The target is the alpha-galactosidase CBM13 domain-containing protein from Actinomycetes.

Target sequence: MRNIGGSEQAAMVFPDVVVPDGGEHTLYLDYTVNGTRSFQVSVNGGPAAKVTVTDTGNTTPRTTSLPVTLKPGANTIRISNDTESAPDLDRISVS

Starting minibinder sequence: DYTLDDFLSDDDAKALLASLRKNYDFPANASIDSLSVQRDGSGGYNLTLAVKVGDRIELAPVRIDDPADMTIDDLADIIEDAIDEILA

All structures and outcomes here come from computer prediction, and none from laboratory measurement.

## Design 1

The starting binder is the first template. On its third strand, Arg56 lies against target Tyr28 and Ser95 and hydrogen-bonds to Ser93, while Pro61 rests on target Met1, Met12 and Phe14. What do R56P and P61Q do?

Predicted affinity is much lower, and no reliable complex emerges. Proline at 56 may distort the strand, while polar glutamine may suit the hydrophobic patch poorly.

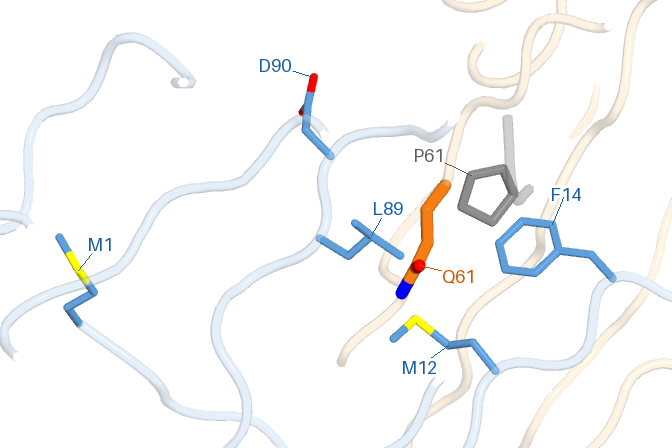
P61Q beside target Met1, Met12 and Phe14, with the old side chain gray, the new one orange and target residues blue. Throughout, dashed lines are the polar contacts of just the one model drawn; the text goes by what most predictions agree on, which may be fewer bonds.

## Design 2

Binder Asp33 and Ser34 graze target Val18 and Asp16, respectively, and Ile57 pairs its backbone with target Val94. How do D33K, S34D and I57T fare?

Together they are predicted to be deleterious. Thr57 keeps the backbone bond and Lys33 finds no lasting partner. Asp34 sits near target Asp16, so charge repulsion may contribute.

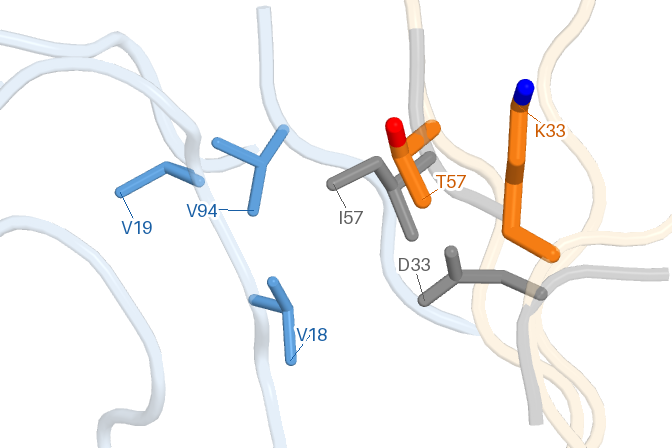
I57T and D33K near target Val18, Val19 and Val94.

## Design 3

Binder Asp5 and Ala18 have no stable target contact, and Ala60, on the third strand, brushes target Arg91. What follows from D5E, A18N and A60G?

Predicted affinity falls sharply, leaving the binding position uncertain. The old contacts explain little, though glycine may loosen the strand and asparagine the first helix.

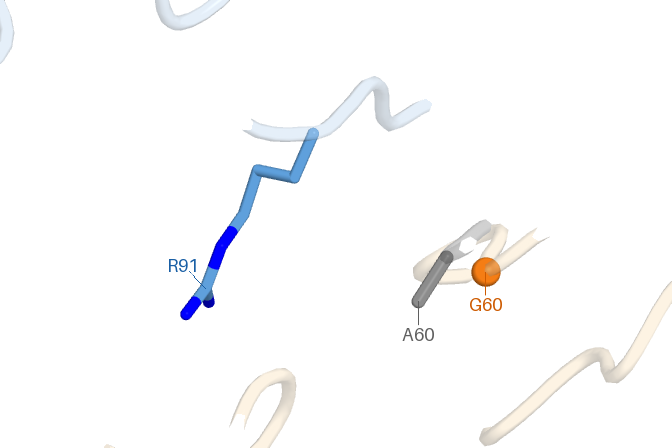
A60G near target Arg91.

## Design 4

Binder Asp33 skims target Val18, Leu49 makes no regular target contact, and Pro61 meets target Met1, Met12 and Phe14. What is the effect of D33L, L49F and P61A?

The set is predicted to be neutral, and the template stays. Leu33 and Phe49 add no contacts, and Ala61 retains only Met12. Some packing disappears elsewhere, but binder Ser34 now hydrogen-bonds to the backbone of target Asp16, perhaps compensating.

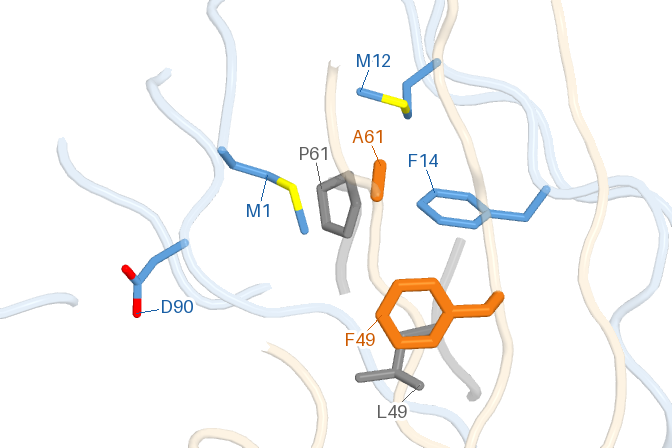
P61A and L49F with target Met1, Met12 and Phe14.

## Design 5

Binder Gln38 grazes target Pro15, Thr48 on the second strand leans on target Phe14, and Ile57 bonds to target Val94. What happens with Q38I, T48Y and I57V?

Predicted affinity is far lower. Tyr48 spreads over target Met12, Phe14 and Pro15, Ile38 lightly touches Val13 and Pro15, and Val57 keeps the backbone bond. Binder Ile86 leaves target Arg91, but the contacts hardly explain so large a drop.

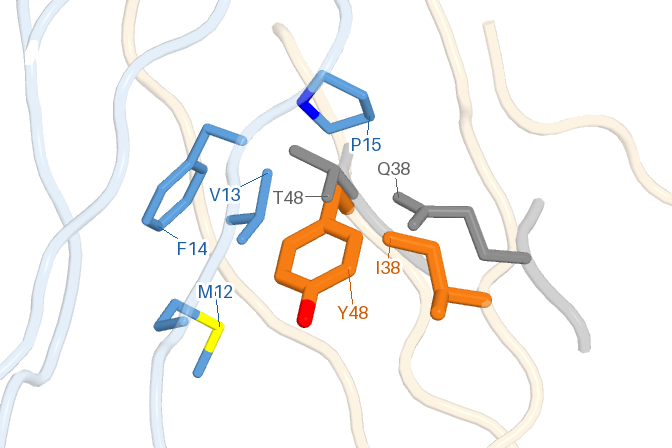
T48Y and Q38I beside target Met12, Val13, Phe14 and Pro15.

## Design 6

Binder Asp33 and Ser34 sit lightly against target Val18 and Asp16, and Pro61 covers target Met1, Met12 and Phe14. How does combining D33L, S34D and P61A turn out?

It is predicted to be strongly deleterious, with no dependable bound arrangement. Design 4 tolerates D33L and P61A, so suspicion falls on an acid near target Asp16, although L49F is also absent here.

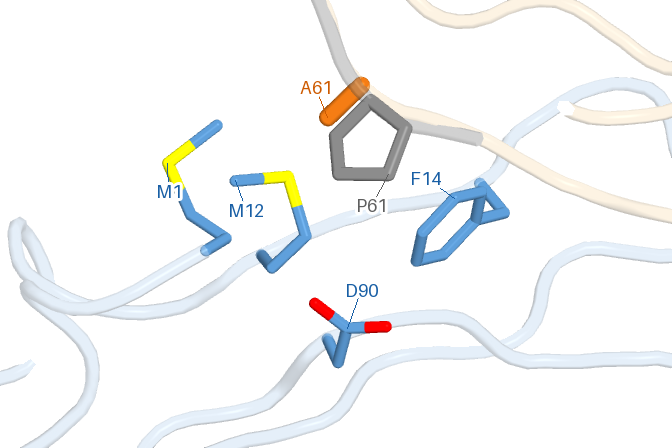
P61A near target Met1, Met12 and Phe14.

## Design 7

Binder Gln38 brushes target Pro15, Asn46 has no lasting partner, and Glu85 on the second helix just reaches target Arg91. What do Q38R, N46R and E85R bring?

Predicted affinity is lower. Arg38 and Arg46 both hydrogen-bond to the backbone of target Ala11, and Arg85 forms a salt bridge with target Asp90. Binder Ile86 loses target Arg91, however, and positive charge near that arginine may offset the gains.

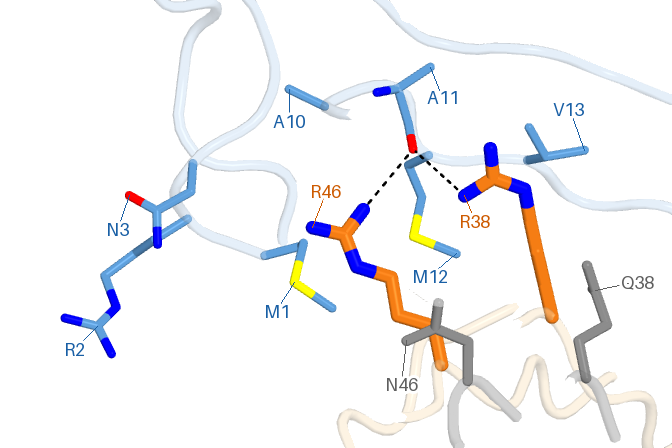
N46R and Q38R near target Met1, Ala11, Met12 and Val13.

## Design 8

Binder Ala50 and Val62, on the second and third strands, make no stable target contact, while Glu85 grazes target Arg91. What comes of A50N, V62I and E85D?

Predicted affinity is higher, and this design becomes the template. Asn50 hydrogen-bonds to the backbone of target Pro15 and Asp16, and binder Thr48 gains contact with Pro15. Ile62 skims target Met1, and Asp85 stays near Arg91. The amide's new bonds are a plausible cause, but no replacement is tested alone.

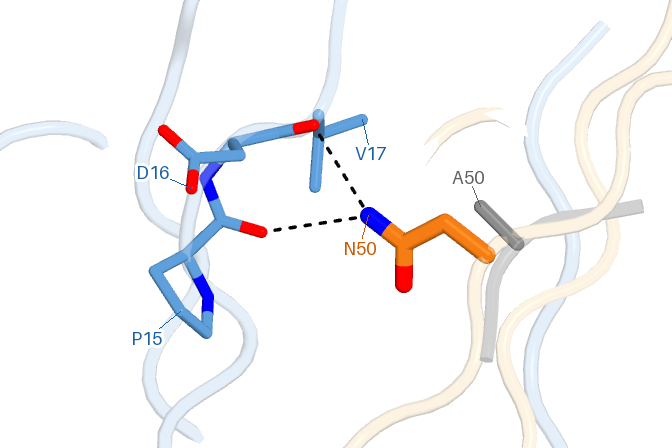
A50N beside target Pro15, Asp16 and Val17.

## Design 9

In the new template, Ser36 lightly touches target Pro15, and Ile57 pairs with target Val94. Where do S36N and I57W lead?

The pair is predicted to be deleterious. Asn36 meets target Pro15 and hydrogen-bonds to Asp16. Trp57 keeps its backbone pairing, lies against target Val19, Pro20 and Val94, and bonds to the Val18 backbone. These added contacts leave the decline unexplained.

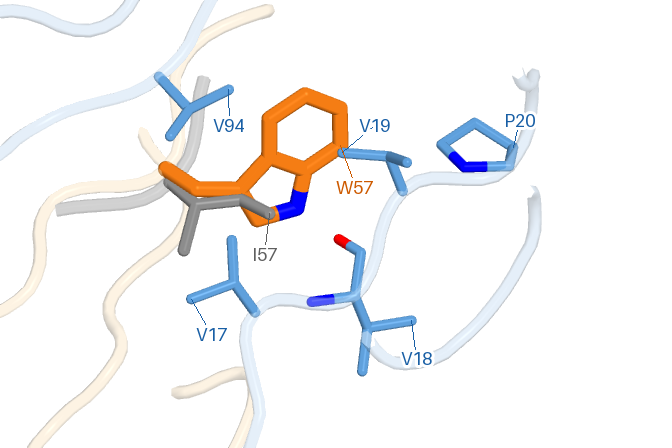
I57W with target Val18, Val19, Pro20 and Val94.

## Design 10

Binder Glu58 forms a salt bridge with target Arg91, Ala60 rests against that arginine, and Pro61 contacts target Met1, Met12 and Phe14. What do E58F, A60K and P61T change?

Predicted affinity drops steeply. Phe58 lies on target Arg91 and Ser93, Lys60 hovers near Arg91, and Thr61 holds only Met12. Removing an acid while adding a base beside the arginine may be the problem.

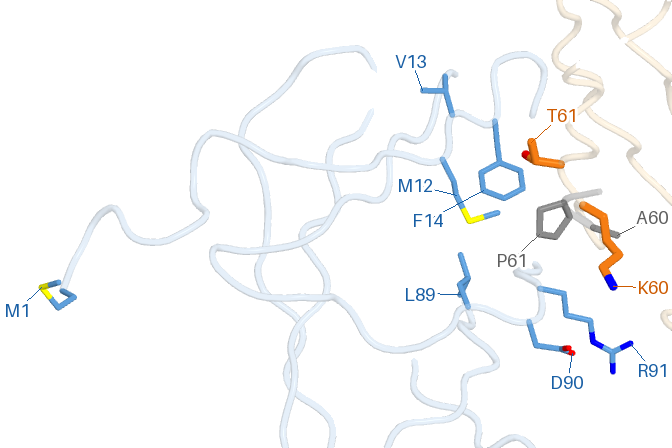
P61T and A60K near target Met1, Met12, Phe14, Asp90 and Arg91.

## Design 11

Binder Leu59 nestles among target Phe14, Val17 and Ile92 and pairs its backbone with Ile92, while Asp85 brushes target Arg91. How do L59W and D85W fare?

They are predicted to be highly deleterious, and the binder finds no convincing placement. Tryptophan may be too bulky for the leucine's niche, and an acid near Arg91 is also gone.

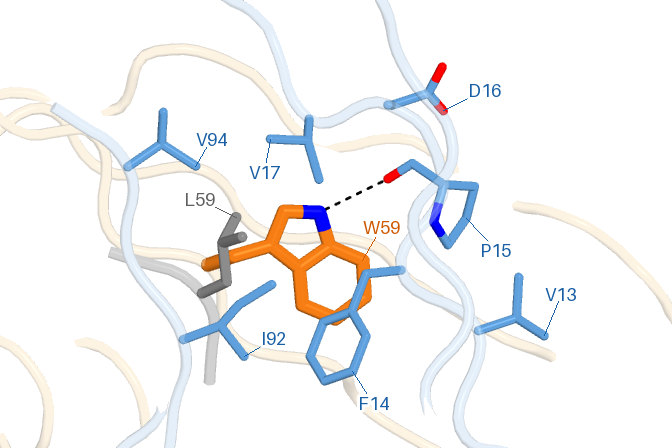
L59W among target Phe14, Val17 and Ile92.

## Design 12

Binder Arg56 contacts target Ser95, Glu58 bridges to target Arg91, and Leu59 sits among target Phe14, Val17 and Ile92. What results from R56F, E58D and L59K?

Predicted affinity is much lower, with no trustworthy complex. Lysine would put a charge in a hydrophobic niche, and the shorter aspartate may not reach Arg91.

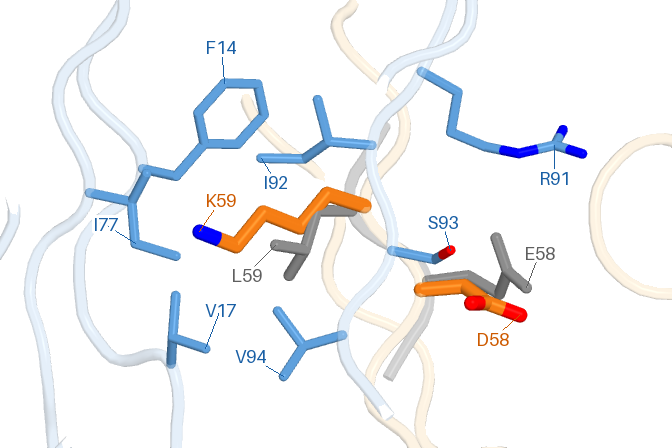
L59K and E58D laid onto the earlier design's pose, near target Phe14, Val17, Arg91 and Ile92.

## Design 13

Binder Arg56 touches target Ser95, Glu58 pairs with target Arg91, and Asp65, in a loop, has no regular partner. What about R56F, E58A and D65E?

Predicted affinity is lower. Phe56 lies against target Tyr28 and Ser95, Ala58 merely skims Arg91, Ile92 and Ser93, and Glu65 adds no contact. Losing the salt bridge without a substitute may be costly.

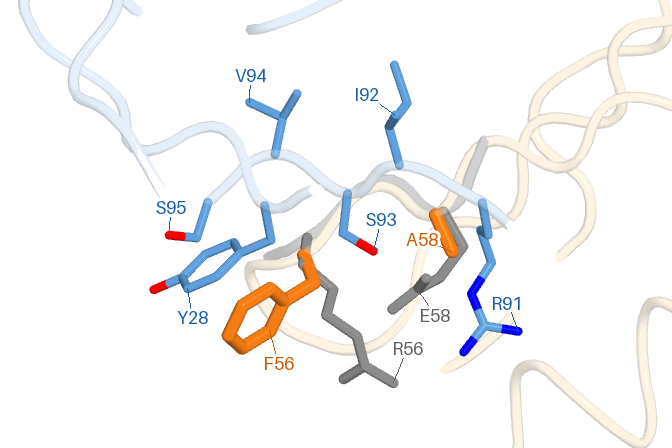
R56F and E58A beside target Tyr28, Arg91, Ser93 and Ser95.

## Design 14

Binder Glu58 holds its salt bridge to target Arg91, while Ala82 on the second helix makes no stable target contact. What is the effect of E58F with A82E?

The pair is predicted to be beneficial, giving a new template. The binder shifts: Phe58 settles on target Ser93, and Glu82 takes over the bridge to Arg91. Binder Thr48 loses target Phe14 and Pro15, and Asn50 loses its bond to Asp16. The relocated acid probably frees position 58 for packing, which would fit the poorer showing of E58F in design 10.

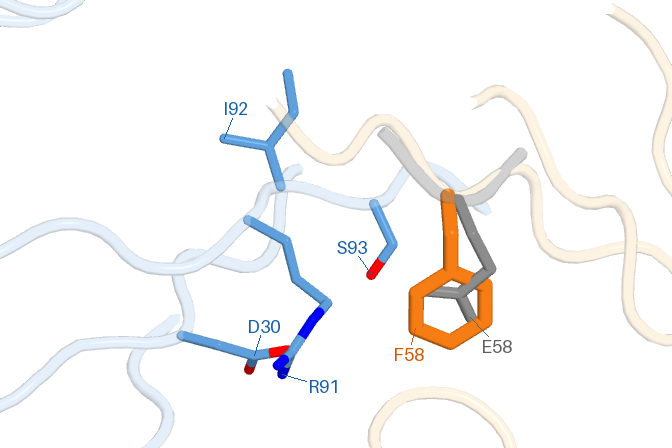
E58F near target Arg91, Ile92 and Ser93.

## Design 15

Binder Ile57 pairs with target Val94, Ala60 grazes target Asp90 and Arg91, and Ile64 has no lasting target contact. How do I57L, A60V and I64K turn out?

Predicted affinity is far lower. Leu57 keeps the pairing and adds target Val17, Val60 brushes Arg91, and Lys64 gains nothing. Binder Pro61 loses target Met1 and Glu82 loses its salt bridge, suggesting a disturbed fit.

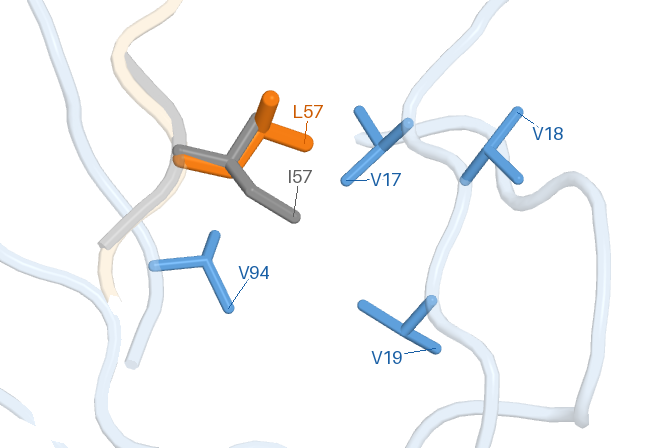
I57L beside target Val17, Val18, Val19 and Val94.

## Design 16

Binder Phe58 rests on target Ser93, and Glu82 bridges to target Arg91. What follows from F58R and E82F?

The combination is predicted to be severely deleterious, and no reliable pose appears. Target Arg91 would lose its acidic partner and gain a positive neighbor, a likely source of repulsion.

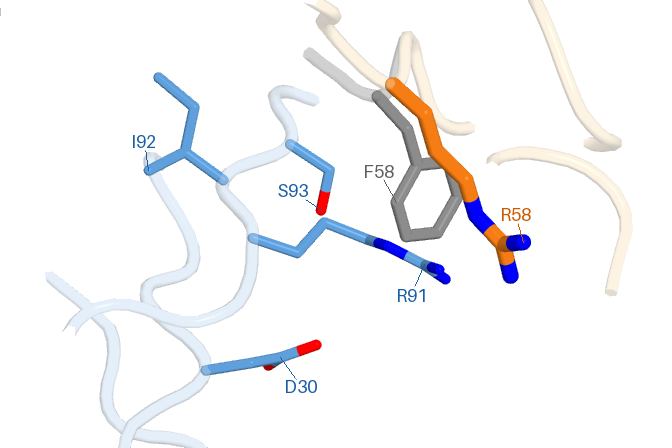
F58R near target Asp30, Arg91 and Ser93.

## Design 17

Binder Asp55, in a loop, skims target Val94 and Ser95. Arg56 lies along target Tyr28, Ser93 and Ser95 and hydrogen-bonds to Ser93, and Ile62 has no steady partner. What do D55T, R56K and I62V do?

Predicted affinity falls a long way. Thr55 grazes target Val94, and Val62 adds no contact. Lys56 keeps the packing but lacks the hydrogen bond, hinting that arginine's polar tip matters, though the replacements cannot be separated.

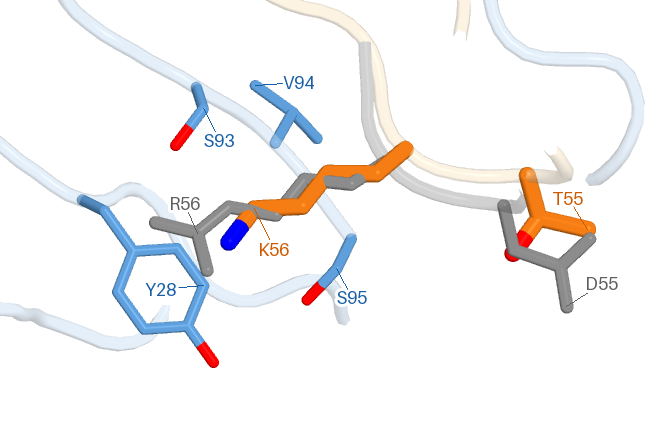
R56K and D55T with target Tyr28, Ser93, Val94 and Ser95.

## Design 18

On the binder's second helix, Ile78 makes no stable target contact and Glu82 bridges to target Arg91. What happens with I78A and E82A?

Predicted affinity is much lower. Neither alanine engages the target, and although binder Asp85 gains a backbone-mediated hydrogen bond with Arg91, the Glu82 bridge is gone. That loss is a likely cause, but trimming Ile78 could also weaken the binder's fold.

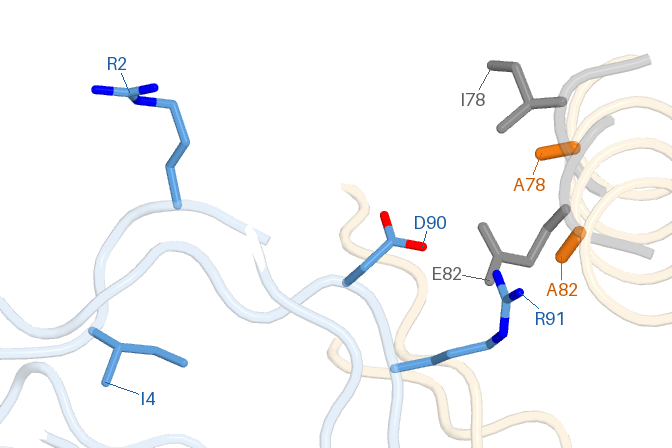
E82A and I78A near target Asp90 and Arg91.

## What the target favors

Design 14 is the best overall, carrying A50N, E58F, V62I, A82E and E85D. Its modelled interface is confident, and its predicted affinity is much higher than the starting binder's.

Final sequence: DYTLDDFLSDDDAKALLASLRKNYDFPANASIDSLSVQRDGSGGYNLTLNVKVGDRIFLAPIRIDDPADMTIDDLADIIEDEIDDILA

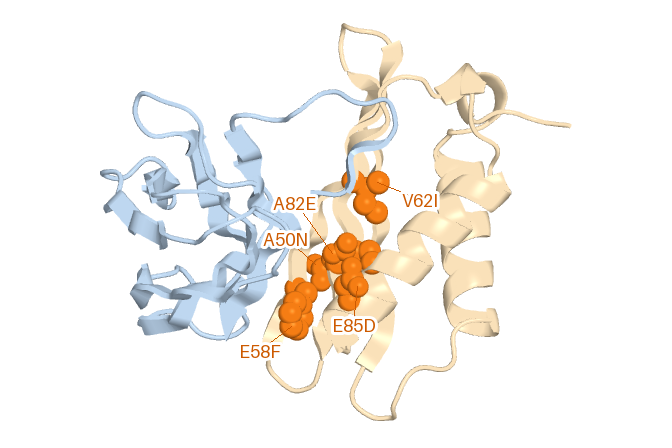
The final complex, with the target pale blue, the binder pale orange and side chains that differ from the start as orange spheres.

The predictions favor a binder strand that pairs with the target's, through backbone bonds from Ile57 to target Val94 and from Leu59 to target Ile92. Position 59 appears to need a medium-sized hydrophobic side chain against target Phe14, Val17 and Ile92. Pro61 covers target Met1, Met12 and Phe14, though alanine is tolerated in one setting. Arg56 supplies both packing around target Tyr28 and a hydrogen bond to Ser93.

They also favor an acidic partner for target Arg91, provided in the final design by salt bridges from Glu82 and Asp85. With that charge supplied by the helix, an aromatic ring at 58 can rest on target Ser93.

Since replacements always come in groups, the cautions are inferences. The predictions argue against leaving target Arg91 without a salt bridge, placing positive charge beside it, or putting an acid at binder position 34 near target Asp16. They also disfavor bulk or charge at 59, and proline at 56 or glycine at 60 within the pairing strand.